# Mutating an antibody Fv against RsfS

This site on the bacterial ribosomal silencing factor RsfS mixes hydrophobic side chains with charged ones. A binder has to cover the former while compensating the latter for any water it strips away. All structures and binding effects here are model predictions, so experiments might show something different.

Target sequence: MNLLPEPDSISSIIEILQDKQAEDISIIDLSSESTITDFFVMATGNSDVHMRSVSGYVTDTLDKMGIPYRIEGETSPKWILIDAGDIIINIFSREGRGFYRLESIWASAKTTRLN

Starting Fv: VH: EVQLVESGGGLVQPGGSLRLSCAASGFTISDYDMNWVRQAPGKGLEWVGEILRKAQGSTTHYAESVKGRFTISRDDSKNSLYLQMNSLKTEDTAVYYCARLLPERNESGKPGLHFDPWGQGTTVTVSS VL: DIVMTQTPLSLSVTPGQPASISCKSSQSVVGILGITLLNWVLQKPGQSPQRLIYEVSNRFSGVPDRFSGSGSGTDFTLKISRVEAEDVGVYYCMQLYNLNTFGQGTKLEIK

Predicted structure:
Amino acid sequence: MNLLPEPDSISSIIEILQDKQAEDISIIDLSSESTITDFFVMATGNSDVHMRSVSGYVTDTLDKMGIPYRIEGETSPKWILIDAGDIIINIFSREGRGFYRLESIWASAKTTRLN
Amino acid sequence: EVQLVESGGGLVQPGGSLRLSCAASGFTISDYDMNWVRQAPGKGLEWVGEILRKAQGSTTHYAESVKGRFTISRDDSKNSLYLQMNSLKTEDTAVYYCARLLPERNESGKPGLHFDPWGQGTTVTVSS
Amino acid sequence: DIVMTQTPLSLSVTPGQPASISCKSSQSVVGILGITLLNWVLQKPGQSPQRLIYEVSNRFSGVPDRFSGSGSGTDFTLKISRVEAEDVGVYYCMQLYNLNTFGQGTKLEIK
Repeated sequence: MNLLPEPDSISSIIEILQDKQAEDISIIDLSSESTITDFFVMATGNSDVHMRSVSGYVTDTLDKMGIPYRIEGETSPKWILIDAGDIIINIFSREGRGFYRLESIWASAKTTRLN
Repeated sequence: EVQLVESGGGLVQPGGSLRLSCAASGFTISDYDMNWVRQAPGKGLEWVGEILRKAQGSTTHYAESVKGRFTISRDDSKNSLYLQMNSLKTEDTAVYYCARLLPERNESGKPGLHFDPWGQGTTVTVSS
Repeated sequence: DIVMTQTPLSLSVTPGQPASISCKSSQSVVGILGITLLNWVLQKPGQSPQRLIYEVSNRFSGVPDRFSGSGSGTDFTLKISRVEAEDVGVYYCMQLYNLNTFGQGTKLEIK
């Protein structure tokens, strides 16, 4: 959890995910992997409505923090991605969590499991 | 040495059932996504299904051609993967392979997924 | 399911000559973050399948550099710059993006 250079940003996102009852929350640390981002935050919603609601709270928090972001798949029933630069937040359905291989691709990276 | 060995193949009548086994050695099977792939005589490879690693809830997915008839399971105490095949059809005649899904990364950080190892295969013949 | 279509299904090549195999997917196999989960697999006669190329163009250790992969989106190609006798077998593309599916295979023979 405290591996981030900006604890307010990832901590705030984690708190919102937990408060809005997202499931299977994990953090994949890619900072030593030298890729597109430093961290993936992974979360599962129980419905497409829940996924969109959680994503809205995450983007509201990013707005309040002045952090620019880009969202992909906002209406997707399987995978919503919020690209905030140093952190990418991934909100899946249970089905999508297994299908899109994100955790399988990065299985060798350090993962911190929450909730 | 990392190895997969299939067993349980044989001759079975249409409508019958058969259970294939895949014994893993050199690694803990529940740490990896595991797959079944088959090859009908003189034909190409066809993916059958998968069971995801325990950490991802051991979720299963199947090819449409076998959905509802085949069930994949894993026994962690025996370090083994199983394929339960019910309501068998002549089209299910094939060599059945198990395979482990691995992440891959090169020196430049290129990510990917691949199957390694593959087993040697076990033959299922569905004939009246 | 994503359908993978290979052409040609059979290829007869004089040793030392090039070979090219096309693979087309019914939909994009490019995932989020631009990762393309498209592999090539070789099955030599009488053997289990073996890995060749992952993520479009990356050769596995021990794969000769005469093998190269390319493509994007839905269109992919495997090339062998100079075919050798040991290259005989059936070549499959496969996608791992949404479930896992193989192409029909391309049988490479030496004439």

Numbering is sequential along each chain. Binder residues carry VH or VL, and all others belong to the target. The baseline is the best design so far.

## VH G109D and VL L99G

VH G109 in CDR-H3 has no stable contact, and VL L99 in CDR-L3 rests on F99. If both mutations are applied, binding is predicted to stay flat. The aspartate only grazes E33, S34 and T35, and the glycine grazes F99 and R101. The leucine side chain may contribute little here. The starting Fv remains the baseline.

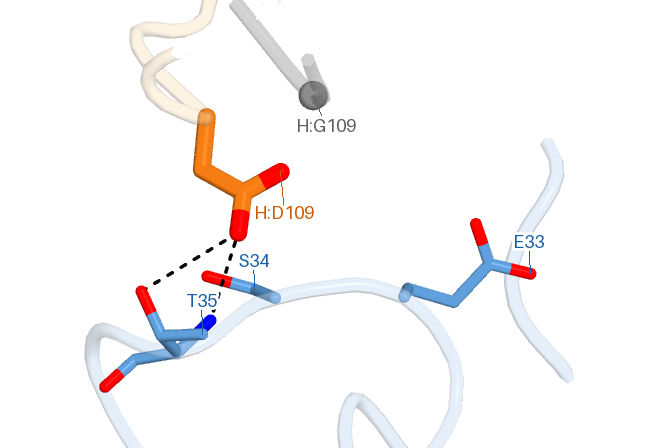
VH G109D beside target E33, S34 and T35, with the old side chain gray, the new one orange and target residues blue. In every panel, a dashed line is a polar contact in that particular model; the text follows the consensus of the predictions, so the two can differ.

## VH E50Q and VL N100W

VH E50 in CDR-H2 forms a salt bridge with R101, to which VL N100 in CDR-L3 hydrogen-bonds. Compared with the baseline, the pair produces looser predicted binding and is dropped. No reliable structure emerges, though lost charge pairing or crowding around R101 is plausible.

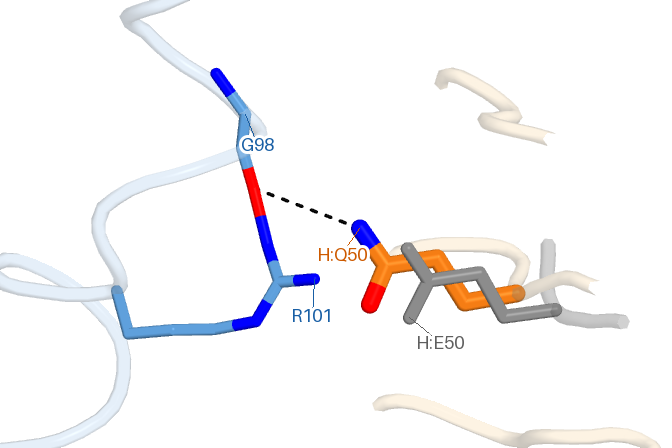
VH E50Q with target G98 and R101.

## VH A55V, VH L113H and VL L33G

VH A55 in CDR-H2 grazes R113, VH L113 in CDR-H3 lies against R101, S104 and I105, and VL L33 in CDR-L1 covers I36 and F40. This variant's affinity is estimated to be far below the baseline's, so it is discarded. Its placement is uncertain, but removing both leucines probably sacrifices hydrophobic burial.

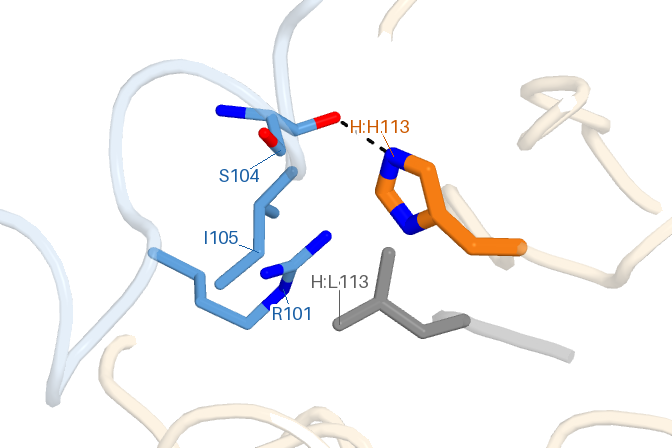
VH L113H with target R101, S104 and I105.

## VH A55L and VH P111Q

VH A55 skims R113, while VH P111 in CDR-H3 sits on I105 and W106. Given these mutations, modelled binding stays level, and neither is kept. Leucine still only skims R113 and glutamine preserves the proline's contacts, suggesting some tolerance at both positions.

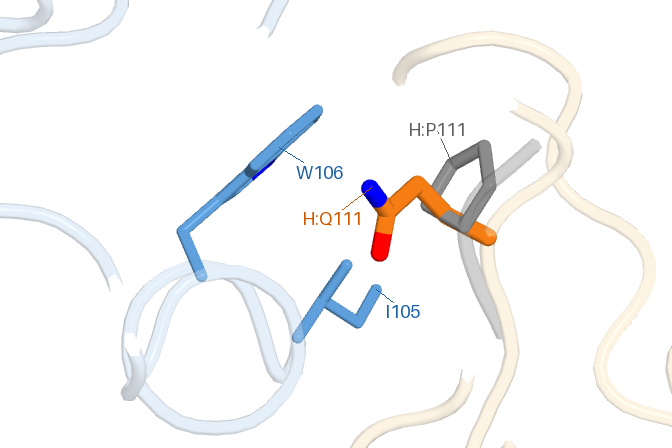
VH P111Q with target I105 and W106.

## VL L33F, VL L96F, VL Y97F and VL N98E

VL L33 covers I36 and F40. In CDR-L3, the VL L96 backbone hydrogen-bonds to R101, VL Y97 brushes F99 and R101, and VL N98 brushes F99. The predicted effect on affinity is beneficial, making this the baseline.

VL F33 additionally reaches L81 and I88, and VL E98 settles against F99, while the other mutated positions keep their contacts. The larger ring and longer side chain probably bury more surface, although neither is tested alone.

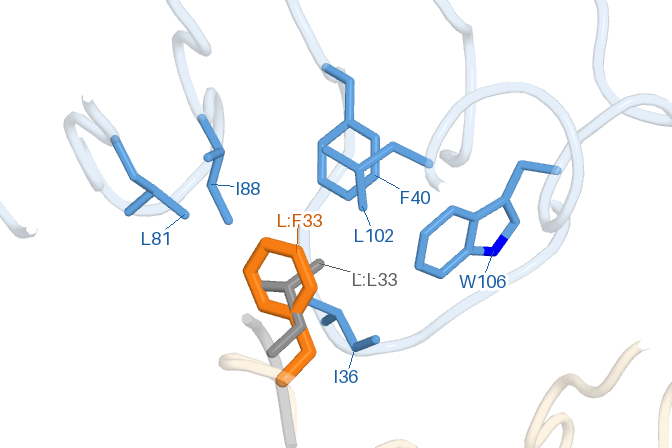
VL L33F with target I36, F40, L81, I88, L102 and W106.

## VH D33E and VH R105K

VH D33 in CDR-H1 hydrogen-bonds to S104. VH R105 in CDR-H3 pairs with target E33 and hydrogen-bonds to the I105 backbone. If both are mutated, binding is expected to go up, and the pair is carried forward.

VH E33 keeps the S104 bond and adds a salt bridge to R101, plausibly through its extra methylene's reach. VH K105 retains its salt bridge but loses the backbone bond. Elsewhere, VH R53 bonds to the E103 backbone and VL I35 meets I105.

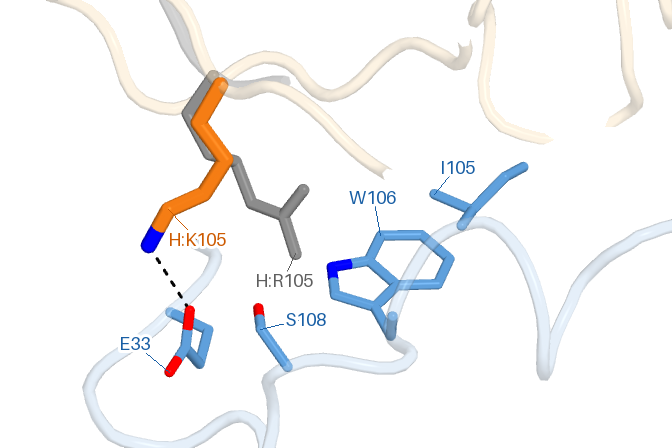
VH R105K with target E33, I105, W106 and S108.

## VH E50K, VL I32F and VL F33Y

VH E50 pairs with R101. In CDR-L1, VL I32 touches W79 and L81, and VL F33 contacts I36, F40, W79, L81, I88 and L102. Against the baseline, these mutations produce tighter computed binding and are adopted.

VL Y33 keeps that packing and hydrogen-bonds to N90, while VL F32 meets E72 and L81. VH K50 bonds to the G98 backbone and lies along R101 despite their like charges. VH E33, VH N35 and VH L101 gain contacts with R101, though VL L37 leaves it and the recent VH R53 and VL I35 contacts lapse. The gains apparently outweigh the lost salt bridge, but the lysine's own effect is unresolved.

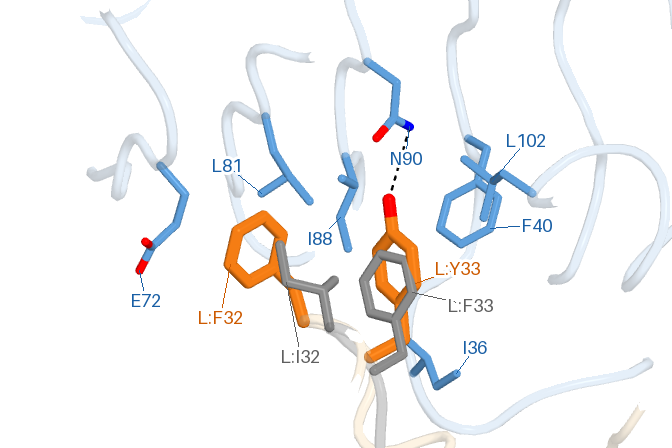
VL F33Y and VL I32F with target I36, F40, E72, L81, I88, N90 and L102.

## VH G109D and VL G31L

Neither glycine, in CDR-H3 and CDR-L1 respectively, touches the target consistently. With these mutations, predicted binding rises, and both enter the baseline.

VL L31 packs against W79, while VH D109 merely grazes target E33 and T35. VL F32 trades E72 for F40 and L102, and VL Y33 leaves F40 and L81 while bonding to D83. Covering the W79 indole is the likelier cause, since the earlier design containing VH G109D shows no gain.

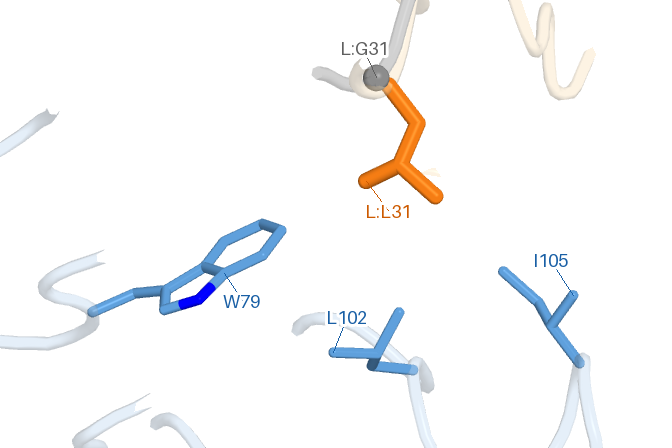
VL G31L with target W79, L102 and I105.

## VH P103L and VL E98M

VH P103 in CDR-H3 rests on I105. VL E98 lies against F99 and Y100 and hydrogen-bonds to the latter. The expected effect on affinity is strongly detrimental, so the baseline stands.

Both replacements keep their packing, but the Y100 bond disappears, as do those from VH E33 to S104 and VH N35 to R101. New contacts by VH H61 and VL F96 apparently cannot compensate. Losing proline's rigidity may also matter.

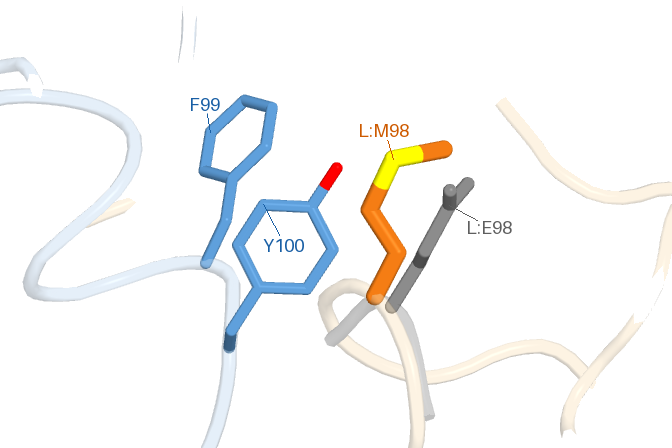
VL E98M with target F99 and Y100.

## VH L113I and VL L31V

VH L113 contacts R101, S104 and I105, and VL L31 covers W79. If both are replaced, binding is predicted to go down sharply, and neither change is kept. Isoleucine loses S104, valine loses W79, and VH P111 comes off I105 and W106. Shape seems to matter, since both β-branched replacements remain hydrophobic.

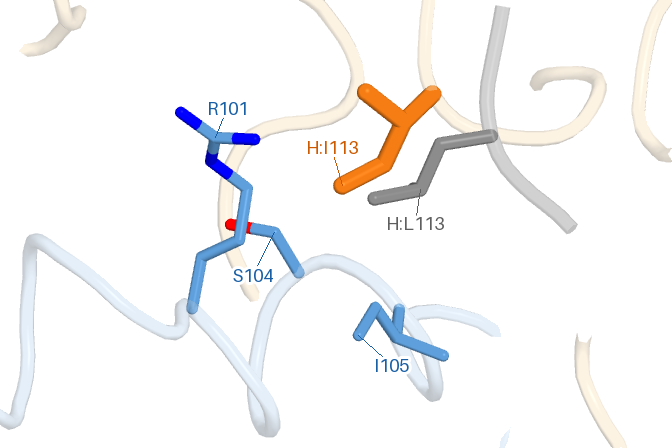
VH L113I with target R101, S104 and I105.

## VH Q56R, VH L101D and VL E98M

VH Q56 in CDR-H2 skims E103 and S104, VH L101 in CDR-H3 flanks R101, and VL E98 engages F99 and Y100. The variant's estimated affinity is much lower than the baseline's, and it is set aside. Without a dependable structure, contacts cannot explain this, though VL E98M again accompanies a large loss.

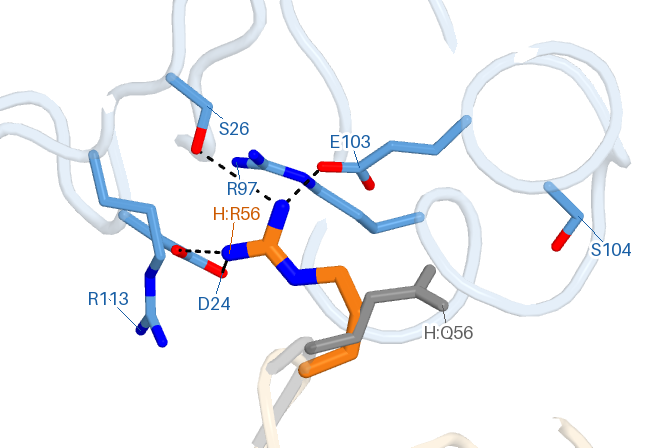
VH Q56R with target D24, S26, R97, E103, S104 and R113.

## VH N35W and VL L31N

VH N35 in CDR-H1 hydrogen-bonds to R101, and VL L31 sits on W79. Given these mutations, modelled binding drops steeply, leaving the baseline unchanged. The complex cannot be placed confidently. Tryptophan may crowd R101, and polar asparagine may cover W79 poorly.

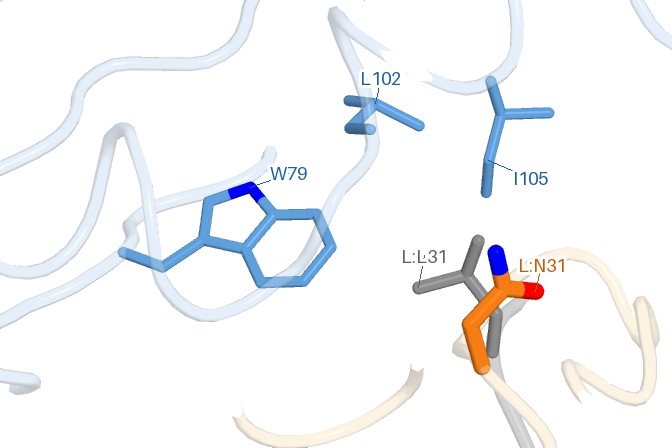
VL L31N with target W79, L102 and I105.

## VH K50E and VL E98D

VH K50 touches R101 and bonds to the G98 backbone, while VL E98 holds F99 and Y100. The computed effect on affinity is detrimental, so the pair is dropped.

VH E50 regains its salt bridge, but VH E33 packing and the VH N35 bond at R101 are lost. The shorter VL D98 leaves the aromatics to pair with R97. These salt bridges seem not to repay the contacts they replace.

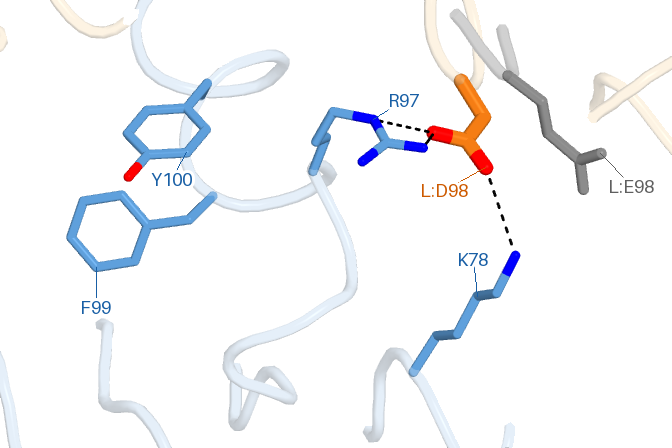
VL E98D with target K78, R97, F99 and Y100.

## VH P111L, VL Y33A, VL L37I and VL E98M

VH P111 contacts I105 and W106, VL Y33 touches I36 and bonds to D83, VL L37 in CDR-L1 meets I105, and VL E98 engages F99 and Y100. If all are mutated, binding is expected to fall greatly, and the baseline stays. Their packing partners persist, but the D83 and Y100 hydrogen bonds vanish, which may account for the loss.

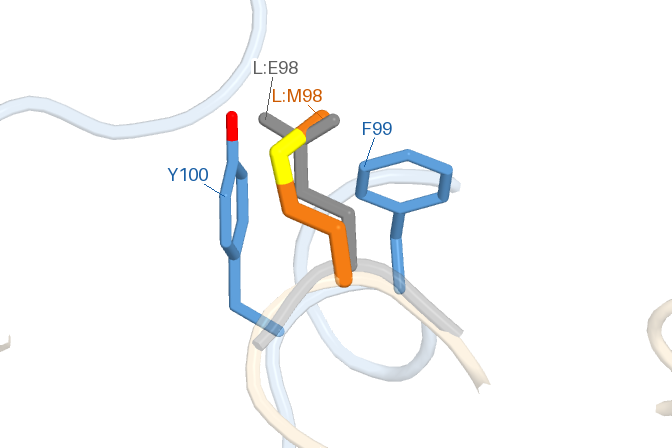
VL E98M with target F99 and Y100.

## VH Q56H, VH D109L, VL L31V and VL L99V

VH Q56 brushes E103 and S104, and VH D109 brushes target E33 and T35. VL L31 covers W79, while VL L99 rests on F99 and bonds through its backbone to F99 and R101. Relative to the baseline, this set produces much looser predicted binding and is discarded.

The binder shifts, with VH H56 meeting G98 and VH L109 meeting target E33 and S108. Neither valine holds a contact, and VH hydrogen bonds to G98, R101 and S104 break. The rearrangement probably costs more than the new packing returns.

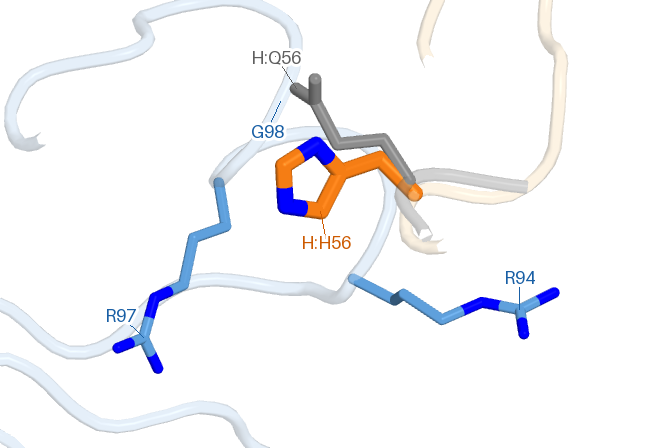
VH Q56H with target R94, R97 and G98, the old binder overlaid on the new pose.

## The resulting Fv

The best design is the baseline reached with VH G109D and VL G31L. It also carries VH D33E, VH E50K, VH R105K, VL I32F, VL L33Y, VL L96F, VL Y97F and VL N98E. It is predicted to bind far better than the start, with a confidently modelled interface.

Its sequence: VH: EVQLVESGGGLVQPGGSLRLSCAASGFTISDYEMNWVRQAPGKGLEWVGKILRKAQGSTTHYAESVKGRFTISRDDSKNSLYLQMNSLKTEDTAVYYCARLLPEKNESDKPGLHFDPWGQGTTVTVSS VL: DIVMTQTPLSLSVTPGQPASISCKSSQSVVLFYGITLLNWVLQKPGQSPQRLIYEVSNRFSGVPDRFSGSGSGTDFTLKISRVEAEDVGVYYCMQFFELNTFGQGTKLEIK

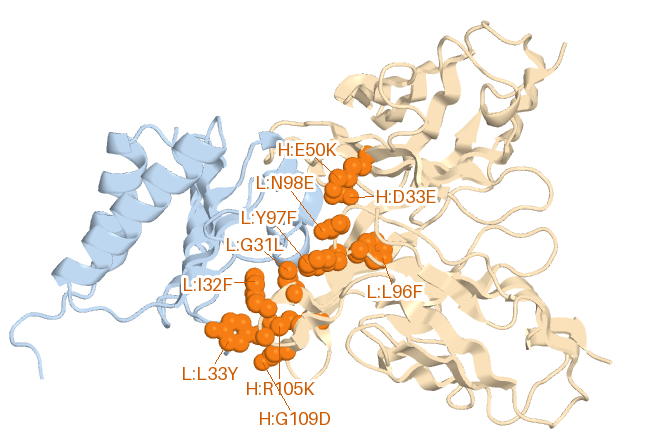
The whole complex, with the target pale blue, the binder pale orange and side chains that differ from the start as orange spheres.

## What RsfS wants from a binder

Because the mutations come in groups, preferences at single positions are inferences. In CDR-L1, the predictions favor large side chains over the hydrophobic patch: VL L31 on W79, aromatic VL F32 among F40, W79, L81 and L102, and VL Y33 on I36 with its hydroxyl available to D83.

They also favor surrounding R101 with polar partners (VH E33, VH N35, VL N100 and the VL L99 backbone) and aliphatic packing (VH L101, VH L113 and the stem of VH K50). Nearby, VH P103 and VH P111 cover I105, and VL E98 supplies both reach and hydrogen bonding at F99 and Y100.

The predictions disfavor designs that shrink VL L31 or VL Y33, reshape VH L113, put tryptophan beside R101, or replace VL E98 with methionine or aspartate. An added salt bridge is no assurance of tighter predicted binding when packing and hydrogen bonds are lost in exchange.